The target, a DUF1292 domain-containing protein from Ezakiella: MPESLAVFNESGEATNYLVQARFDLNGQEYIAISSAEDLSDELLFLRVEIDGSGNTIYTEPFPMETRKLEEKYKSIKKLLN

The starting binder, a 125-residue nanobody: QVQLQESGGGLVQAGGSLRLSCAASGRTSDILAVGWFRQAPGKEREFVAAIFWSTGITKYVDSVKGRFTISRDNSKNTVYLEMNSLKPEDTAVYYCGAQDISAPTGRYRNKYDYWGQGTQVTVSS

Predicted starting complex, target first:
Amino acid sequence: MPESLAVFNESGEATNYLVQARFDLNGQEYIAISSAEDLSDELLFLRVEIDGSGNTIYTEPFPMETRKLEEKYKSIKKLLN
Amino acid sequence: QVQLQESGGGLVQAGGSLRLSCAASGRTSDILAVGWFRQAPGKEREFVAAIFWSTGITKYVDSVKGRFTISRDNSKNTVYLEMNSLKPEDTAVYYCGAQDISAPTGRYRNKYDYWGQGTQVTVSS
Repeated sequence: MPESLAVFNESGEATNYLVQARFDLNGQEYIAISSAEDLSDELLFLRVEIDGSGNTIYTEPFPMETRKLEEKYKSIKKLLN
Repeated sequence: QVQLQESGGGLVQAGGSLRLSCAASGRTSDILAVGWFRQAPGKEREFVAAIFWSTGITKYVDSVKGRFTISRDNSKNTVYLEMNSLKPEDTAVYYCGAQDISAPTGRYRNKYDYWGQGTQVTVSS
């Protein structure tokens, strides 16, 4: 079953994303996601962290991380093919 | 559904060591993370350490860094908490919890969906 992530807006409406990969880069966990509802092949990346209360949170990566994240994702994709 | 069972608690002198186990069963492929928490009498449950199921990346509360190690044995669906240099302040009931990877994340957050019943750790001075 494909892993998914539902993100709720303030009105309680969900946007569903498919998790295309879950991986680490330099000891930090990330996910690559794409919209389940959109025809676009656009990938987004989120940082995956454990906060001080032990919960998992998802945050935007810094812009300077994007190139390295794209490179890592491509290498993972080659290995799965 | 995931079921969790802790073991390995006990009585130990200050400076001693214990290893706690959290055995997971059921749909363990749905685990996002496993965390250890502890609760001393009259206090709220506090986070101790957690490990991401797939990547093995860990997080510790500052008070246990360098003394506690969380790890996972993939072959046994078991998460361990190795506790060294124990102090009386570590006395508590220790709980393991697991996050379900498929649970709704609402506002970019996963909380713990499953809990064990706890194991007592008592550190005497």

The site is mostly beta strand. It takes in the target's N-terminal stretch, a patch around Glu29, and a hairpin from Val48 to Tyr58. The nanobody meets it mainly with two of its three binding loops, CDR2 and CDR3. Residues are numbered sequentially along each chain, not by an antibody scheme.

All structures and effects here come from computation, not from experiment. Each variant is built on the baseline, the best design so far, and compared with it.

We begin with I101D, T105R and G106F in CDR3. Ile101 rests on target Glu3, Thr105 touches target Leu5 and hydrogen-bonds to the Ala6 backbone, and Gly106 grazes target Phe8. Together they yield a binder predicted to grip far less firmly than the baseline. No reliable docking emerges. Aspartate beside Glu3 could be repelled, or the larger side chains could crowd the strand.

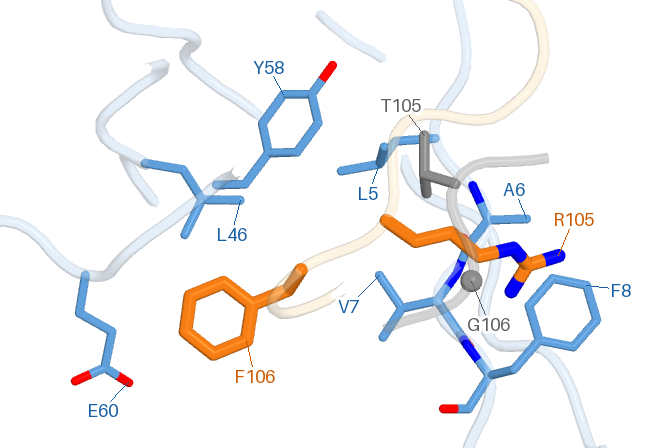
G106F and T105R, laid onto the earlier pose near target Leu5, Ala6 and Phe8, with old side chains gray, new ones orange and target residues blue. Only one of the repeated predictions is pictured each time, with dashes for its possible hydrogen bonds; a bond that most other predictions lack is treated as absent in the text.

G106D changes only the glycine that grazes target Phe8. There is reason to expect stronger binding, and this becomes the baseline. The aspartate itself hardly touches Phe8, but Thr105 gains backbone hydrogen bonds with target Ala6 and Phe8, and Ile101 reaches target Arg22. Aspartate is less flexible than glycine and may settle the loop into a shape that pairs with the strand.

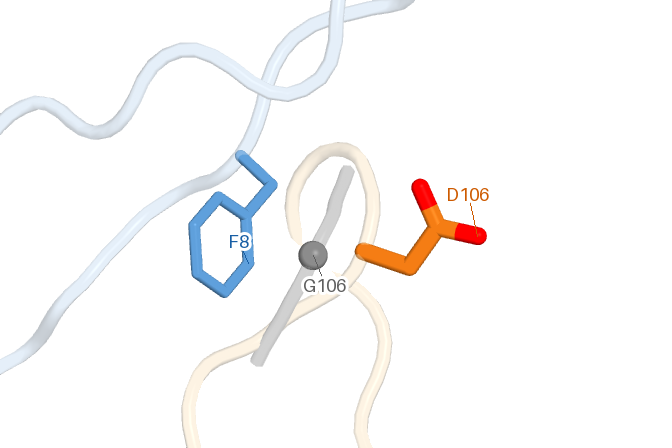
G106D beside target Phe8.

N110W replaces an asparagine that hydrogen-bonds to target Tyr58 and pairs backbones with target Thr56. As a result, predicted affinity drops sharply. The model finds no convincing complex, so there are no new contacts to read. Perhaps the loop, with its present neighbors, cannot accommodate so large a ring.

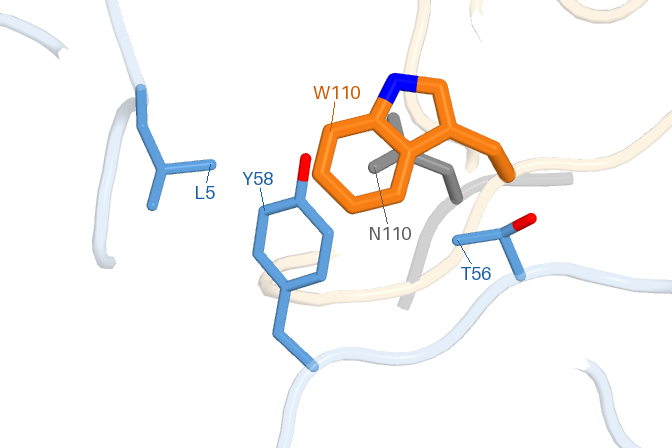
N110W with target Leu5, Thr56 and Tyr58.

F52L shrinks a CDR2 residue that lies against target Glu29, Val48, Glu49, Ile50 and Thr56. With this substitution, the binder is expected to bind far worse. It docks differently, putting the leucine against target Ala6 and Phe8. The broad, flat ring probably anchors the original pose in a way that a branched side chain cannot.

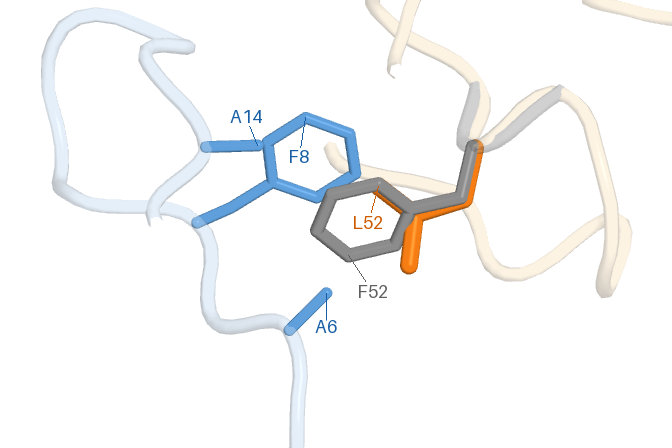
F52L near target Ala6, Phe8 and Ala14, with the old binder laid onto the new pose.

Next come I57L, Y108E and R109Y. The binder's Ile57 covers target Gly27 to Glu29, Tyr108 lies on target Val7, Leu46 and Tyr58, and Arg109 forms a salt bridge with target Asp51. The resulting binder has a weaker predicted grip. Leu57 keeps the old contacts, but the salt bridge goes, and Glu108 loses both the packing and a backbone bond to Tyr58. The shift toward negative charge may also sit badly with this acidic target.

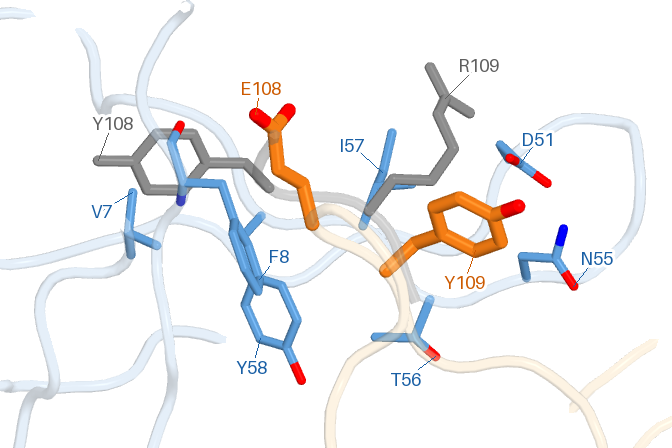
Y108E and R109Y with target Val7, Asp51, Asn55 and Tyr58.

I57N, I101A and P104E alter three nonpolar binder residues. Ile57 sits on target Gly27 to Glu29, Ile101 on target Glu3 and Arg22, and Pro104 on target Ala6 and Phe8. We can expect much weaker binding. No dependable pose appears. Shedding so much hydrophobic surface is a plausible cause, though no single substitution can be blamed.

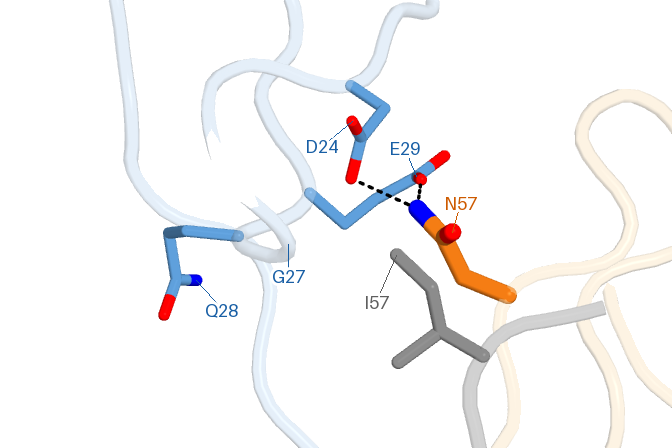
I57N with target Asp24, Gly27, Gln28 and Glu29.

P104T and Y112K change the proline on target Ala6 and Phe8, along with a tyrosine that rests on target Gly54 and hydrogen-bonds to its backbone. Computed affinity falls steeply. Thr104 touches target Leu5 instead, Lys112 only skims the hairpin, and the binder's Gln99 also loses its bond to Gly54. New CDR1 bonds to target Arg22 apparently cannot make up for a looser hold on the turn.

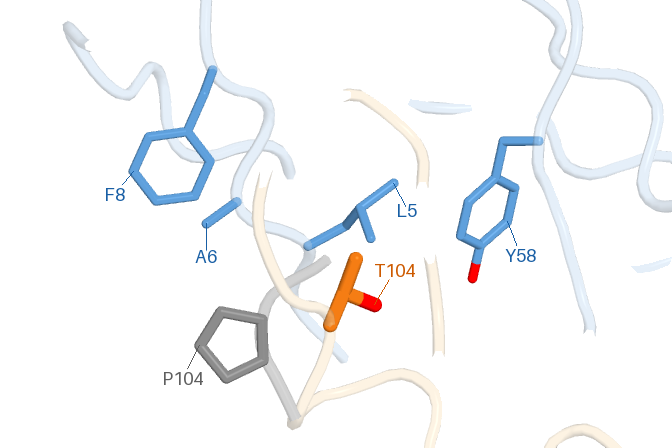
P104T with target Leu5, Ala6, Phe8 and Tyr58.

The next variant combines I51A, T105V and Y108T. Ile51 just brushes target Ile50, Thr105 hydrogen-bonds along target Ala6 and Phe8, and Tyr108 covers target Val7, Leu46 and Tyr58. If these are made, the binder should bind worse, according to the model. Val105 keeps the backbone pairing and adds nonpolar contacts but cannot donate threonine's side-chain hydrogen bond. Thr108 retains only its backbone bond to Tyr58. Either loss could contribute.

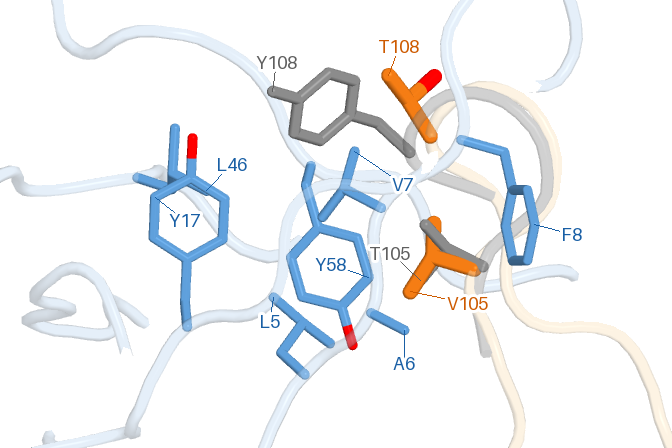
T105V and Y108T with target Leu5, Ala6, Val7, Phe8 and Tyr58.

F52H, T105I and Y108K change the ring on target Val48 and Ile50, the threonine paired with target Ala6 and Phe8, and the tyrosine on target Tyr58. They yield a binder modelled to hold on far less firmly. Its placement is too uncertain to interpret. A smaller, polar histidine may suit Phe52's largely hydrophobic seat poorly, but it is not tested alone.

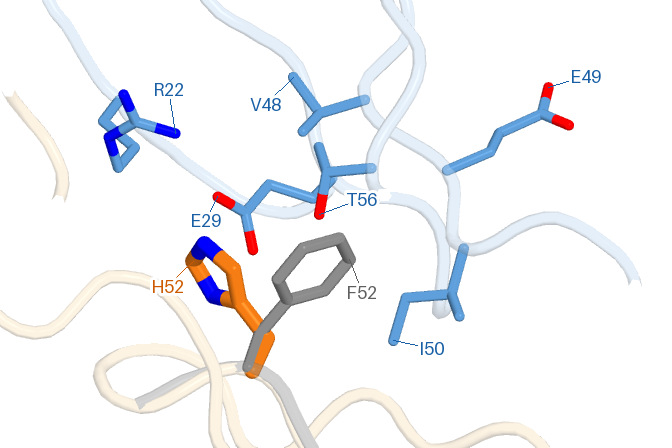
F52H, laid onto the earlier pose, with target Glu29, Val48, Ile50 and Thr56.

L32I swaps a CDR1 leucine resting on target Thr56 for its isomer. The expectation is much weaker binding. Isoleucine barely reaches Thr56, and CDR3 loses packing against target Arg22 and Phe8. Branching closer to the backbone may disturb how the loops fit together, so equal size and hydrophobicity are no guarantee.

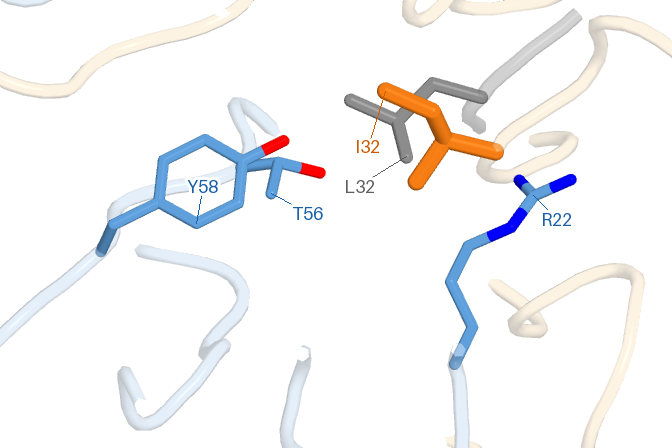
L32I with target Arg22, Thr56 and Tyr58.

Y108K, R109A and N110W rewrite a run of CDR3. Tyr108 lies on target Val7, Leu46 and Tyr58, Arg109 pairs with target Asp51, and Asn110 hydrogen-bonds to target Thr56 and Tyr58. Predicted affinity increases, and all three enter the baseline. Trp110 spreads across target Leu5, Val48, Thr56 and Tyr58, while positions 108 and 110 keep their backbone bonds. CDR1 also gains bonds to target Arg22. Since N110W alone fared badly, the changed neighbors probably let the ring settle in, outweighing the lost salt bridge.

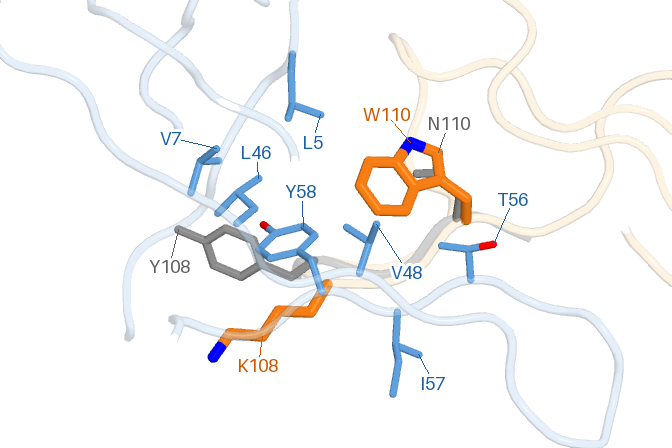
N110W and Y108K with target Leu5, Val48, Thr56 and Tyr58.

I31L, I101S and W110H involve the binder's Ile31, whose backbone bonds to target Arg22, Ile101, which leans on that same arginine, and the tryptophan spanning target Leu5 to Tyr58. With these in place, the binder is predicted to bind far worse. The complex has no trustworthy pose. Serine and histidine both offer less nonpolar surface, which may be the trouble.

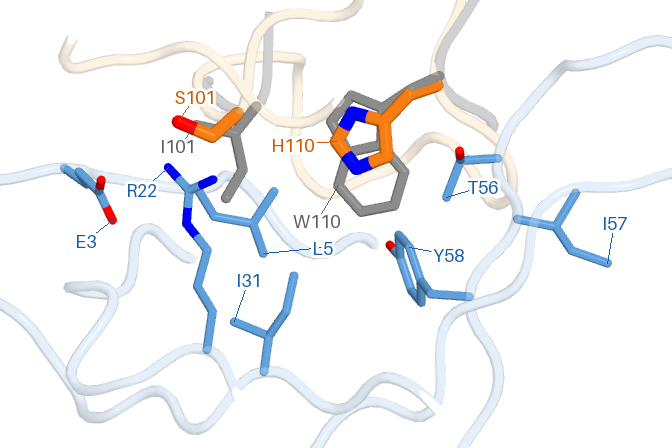
W110H and I101S, laid onto the earlier pose, with target Leu5, Arg22, Thr56 and Tyr58.

R27F replaces a CDR1 arginine that only brushes target Met1. It yields a binder with a much weaker computed grip. The phenylalanine finds no lasting partner, and the binder's Ser29 and Ser54 lose touch with target Arg22. Position 27's own contacts don't explain so large an effect, though loop shape or the lost positive charge might.

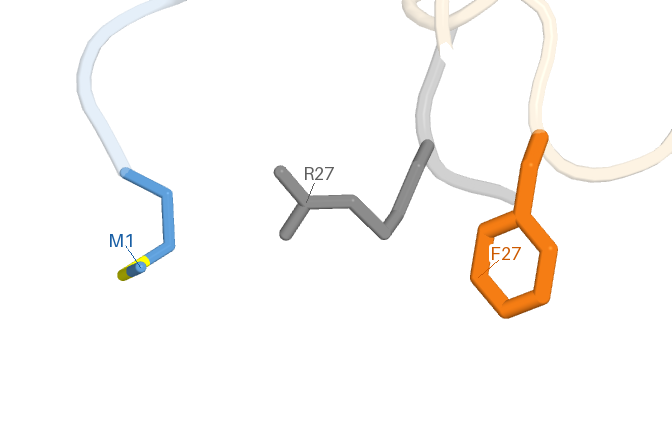
R27F beside target Met1.

R27Y, F52L and K111P change the arginine near target Met1, the ring on target Val48 to Ile50, and a lysine grazing target Asn55. There is reason to expect far weaker binding. Tyr27 makes no stable contact, and Pro111 still only grazes Asn55. Leu52 stays in its seat this time but misses target Glu49 and Thr56, while CDR1 loses its bonds to target Arg22. This echoes the single substitutions at 27 and 52.

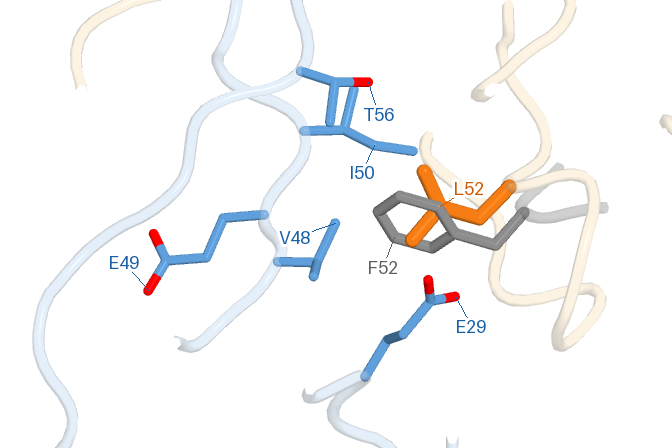
F52L with target Glu29, Val48, Glu49, Ile50 and Thr56.

T55H, Q99V and W110V come next. The binder's Thr55 hydrogen-bonds to target Glu29, Gln99 does so to target Gly54 and Thr56, and Trp110 covers target Leu5, Val48 and Tyr58. As a result of the three, modelled affinity decreases greatly. No credible docking is found. Valine can neither make glutamine's side-chain hydrogen bonds nor fill tryptophan's space, so several supports probably go at once.

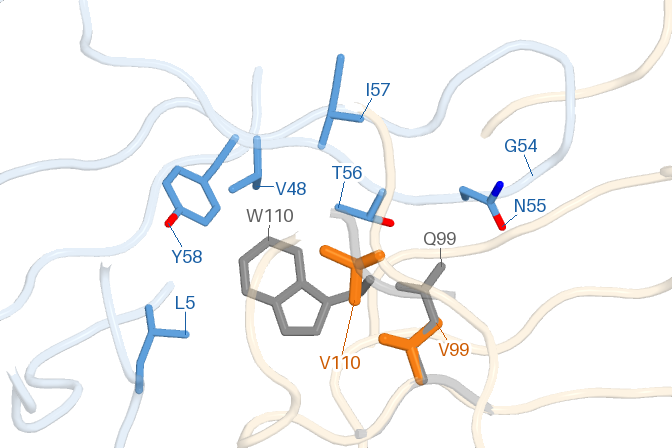
W110V and Q99V, laid onto the earlier pose, with target Leu5, Val48, Gly54, Thr56 and Tyr58.

I57S trims the binder isoleucine lying across target Asp24, Gly27, Gln28 and Glu29. If it is made, the binder is expected to bind far worse. Serine gains a hydrogen bond to Glu29 but gives up the packing, and the binder's Ala50 and Phe52 lose contacts too. Even this polar patch seems to prefer a nonpolar cover, since its backbone and side-chain carbons offer surface to bury.

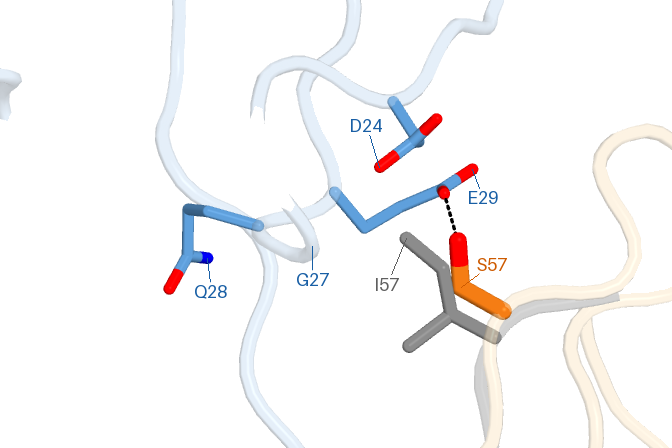
I57S with target Asp24, Gly27, Gln28 and Glu29.

D30S and I101L change a CDR1 aspartate with no regular target contact and the isoleucine on target Arg22. They yield a binder predicted to grip more firmly, and both join the baseline. Leu101 reaches target Glu3 and Val19 as well as Arg22. Ser30 hardly touches Glu3, but the binder's Arg27 now forms a salt bridge with it and Ser29 a hydrogen bond. Removing a negative charge may let CDR1 approach, and leucine may fit better; their shares can't be separated.

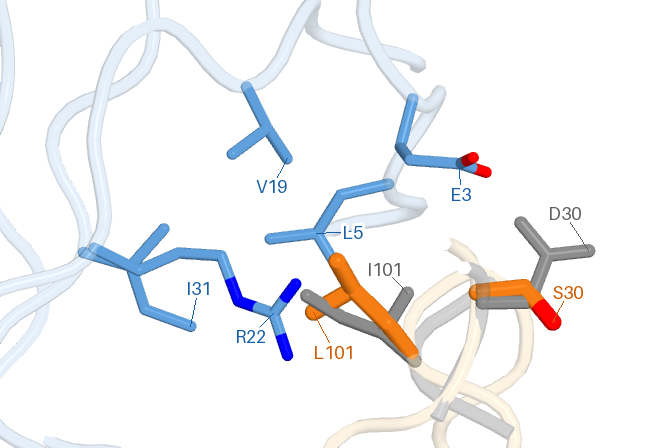
I101L and D30S with target Glu3, Val19 and Arg22.

L101Y and K108R enlarge the leucine on target Glu3, Val19 and Arg22, and a lysine that in this baseline forms a salt bridge with target Glu10. We can expect weaker binding. Tyr101 touches the same residues, while Arg108 trades the salt bridge for a hydrogen bond to the target's Phe8 backbone. Pro104 also slips off target Tyr58. The lost charge pair or the extra bulk could be responsible.

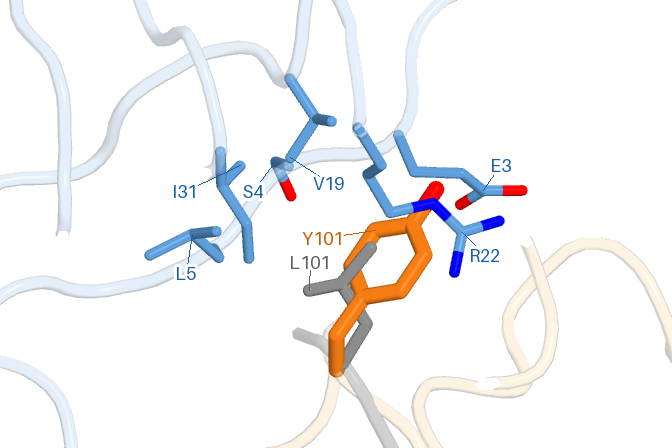
L101Y with target Glu3, Leu5, Val19 and Arg22.

S29Q and S102R replace two serines, the first hydrogen-bonded to target Glu3 and Arg22, the second skimming target Ser4 to Ala6. Predicted affinity holds about level, and the baseline stays. Arg102 forms a salt bridge with Glu3, but Gln29 loses its bond to that residue and Leu101 leaves target Val19. The gains and losses seem to cancel.

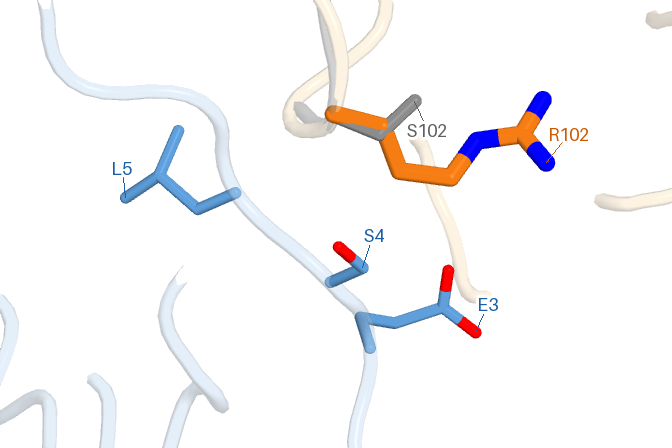
S102R with target Glu3, Ser4 and Leu5.

The best design overall carries D30S, I101L, G106D, Y108K, R109A and N110W. It is predicted to bind far better than the starting nanobody, and its interface is modelled with confidence.

Its sequence: QVQLQESGGGLVQAGGSLRLSCAASGRTSSILAVGWFRQAPGKEREFVAAIFWSTGITKYVDSVKGRFTISRDNSKNTVYLEMNSLKPEDTAVYYCGAQDLSAPTDRKAWKYDYWGQGTQVTVSS

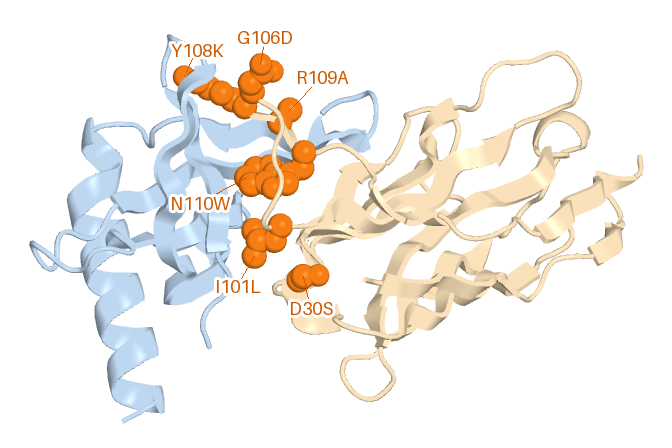
The final complex, with the target pale blue, the binder pale orange and the side chains that differ from the start shown as orange spheres.

So what does this target want? The predictions favor well-fitted nonpolar side chains across its strands: phenylalanine at binder position 52 over target Val48 and Ile50, isoleucine at 57 over target Gly27 to Glu29, and leucine at 32 against target Thr56. Tryptophan at 110 covers target Leu5, Val48 and Tyr58, but is favored only in the company of Lys108 and Ala109. Leucine at 101, which arrived with Ser30, suits target Val19 and Arg22.

Around that core, the favored designs keep backbone pairing from binder positions 108 and 110 to target Tyr58 and Thr56, and hydrogen bonds from Gln99 and Tyr112 to target Gly54. They place Arg27 and Lys108 opposite target Glu3 and Glu10, and prefer aspartate to glycine at 106, probably for loop shape.

The predictions argue against shrinking the nonpolar anchors or making them polar, putting an aromatic ring at 27, and assuming that leucine and isoleucine are interchangeable. They also favor judging a large side chain together with its neighbors.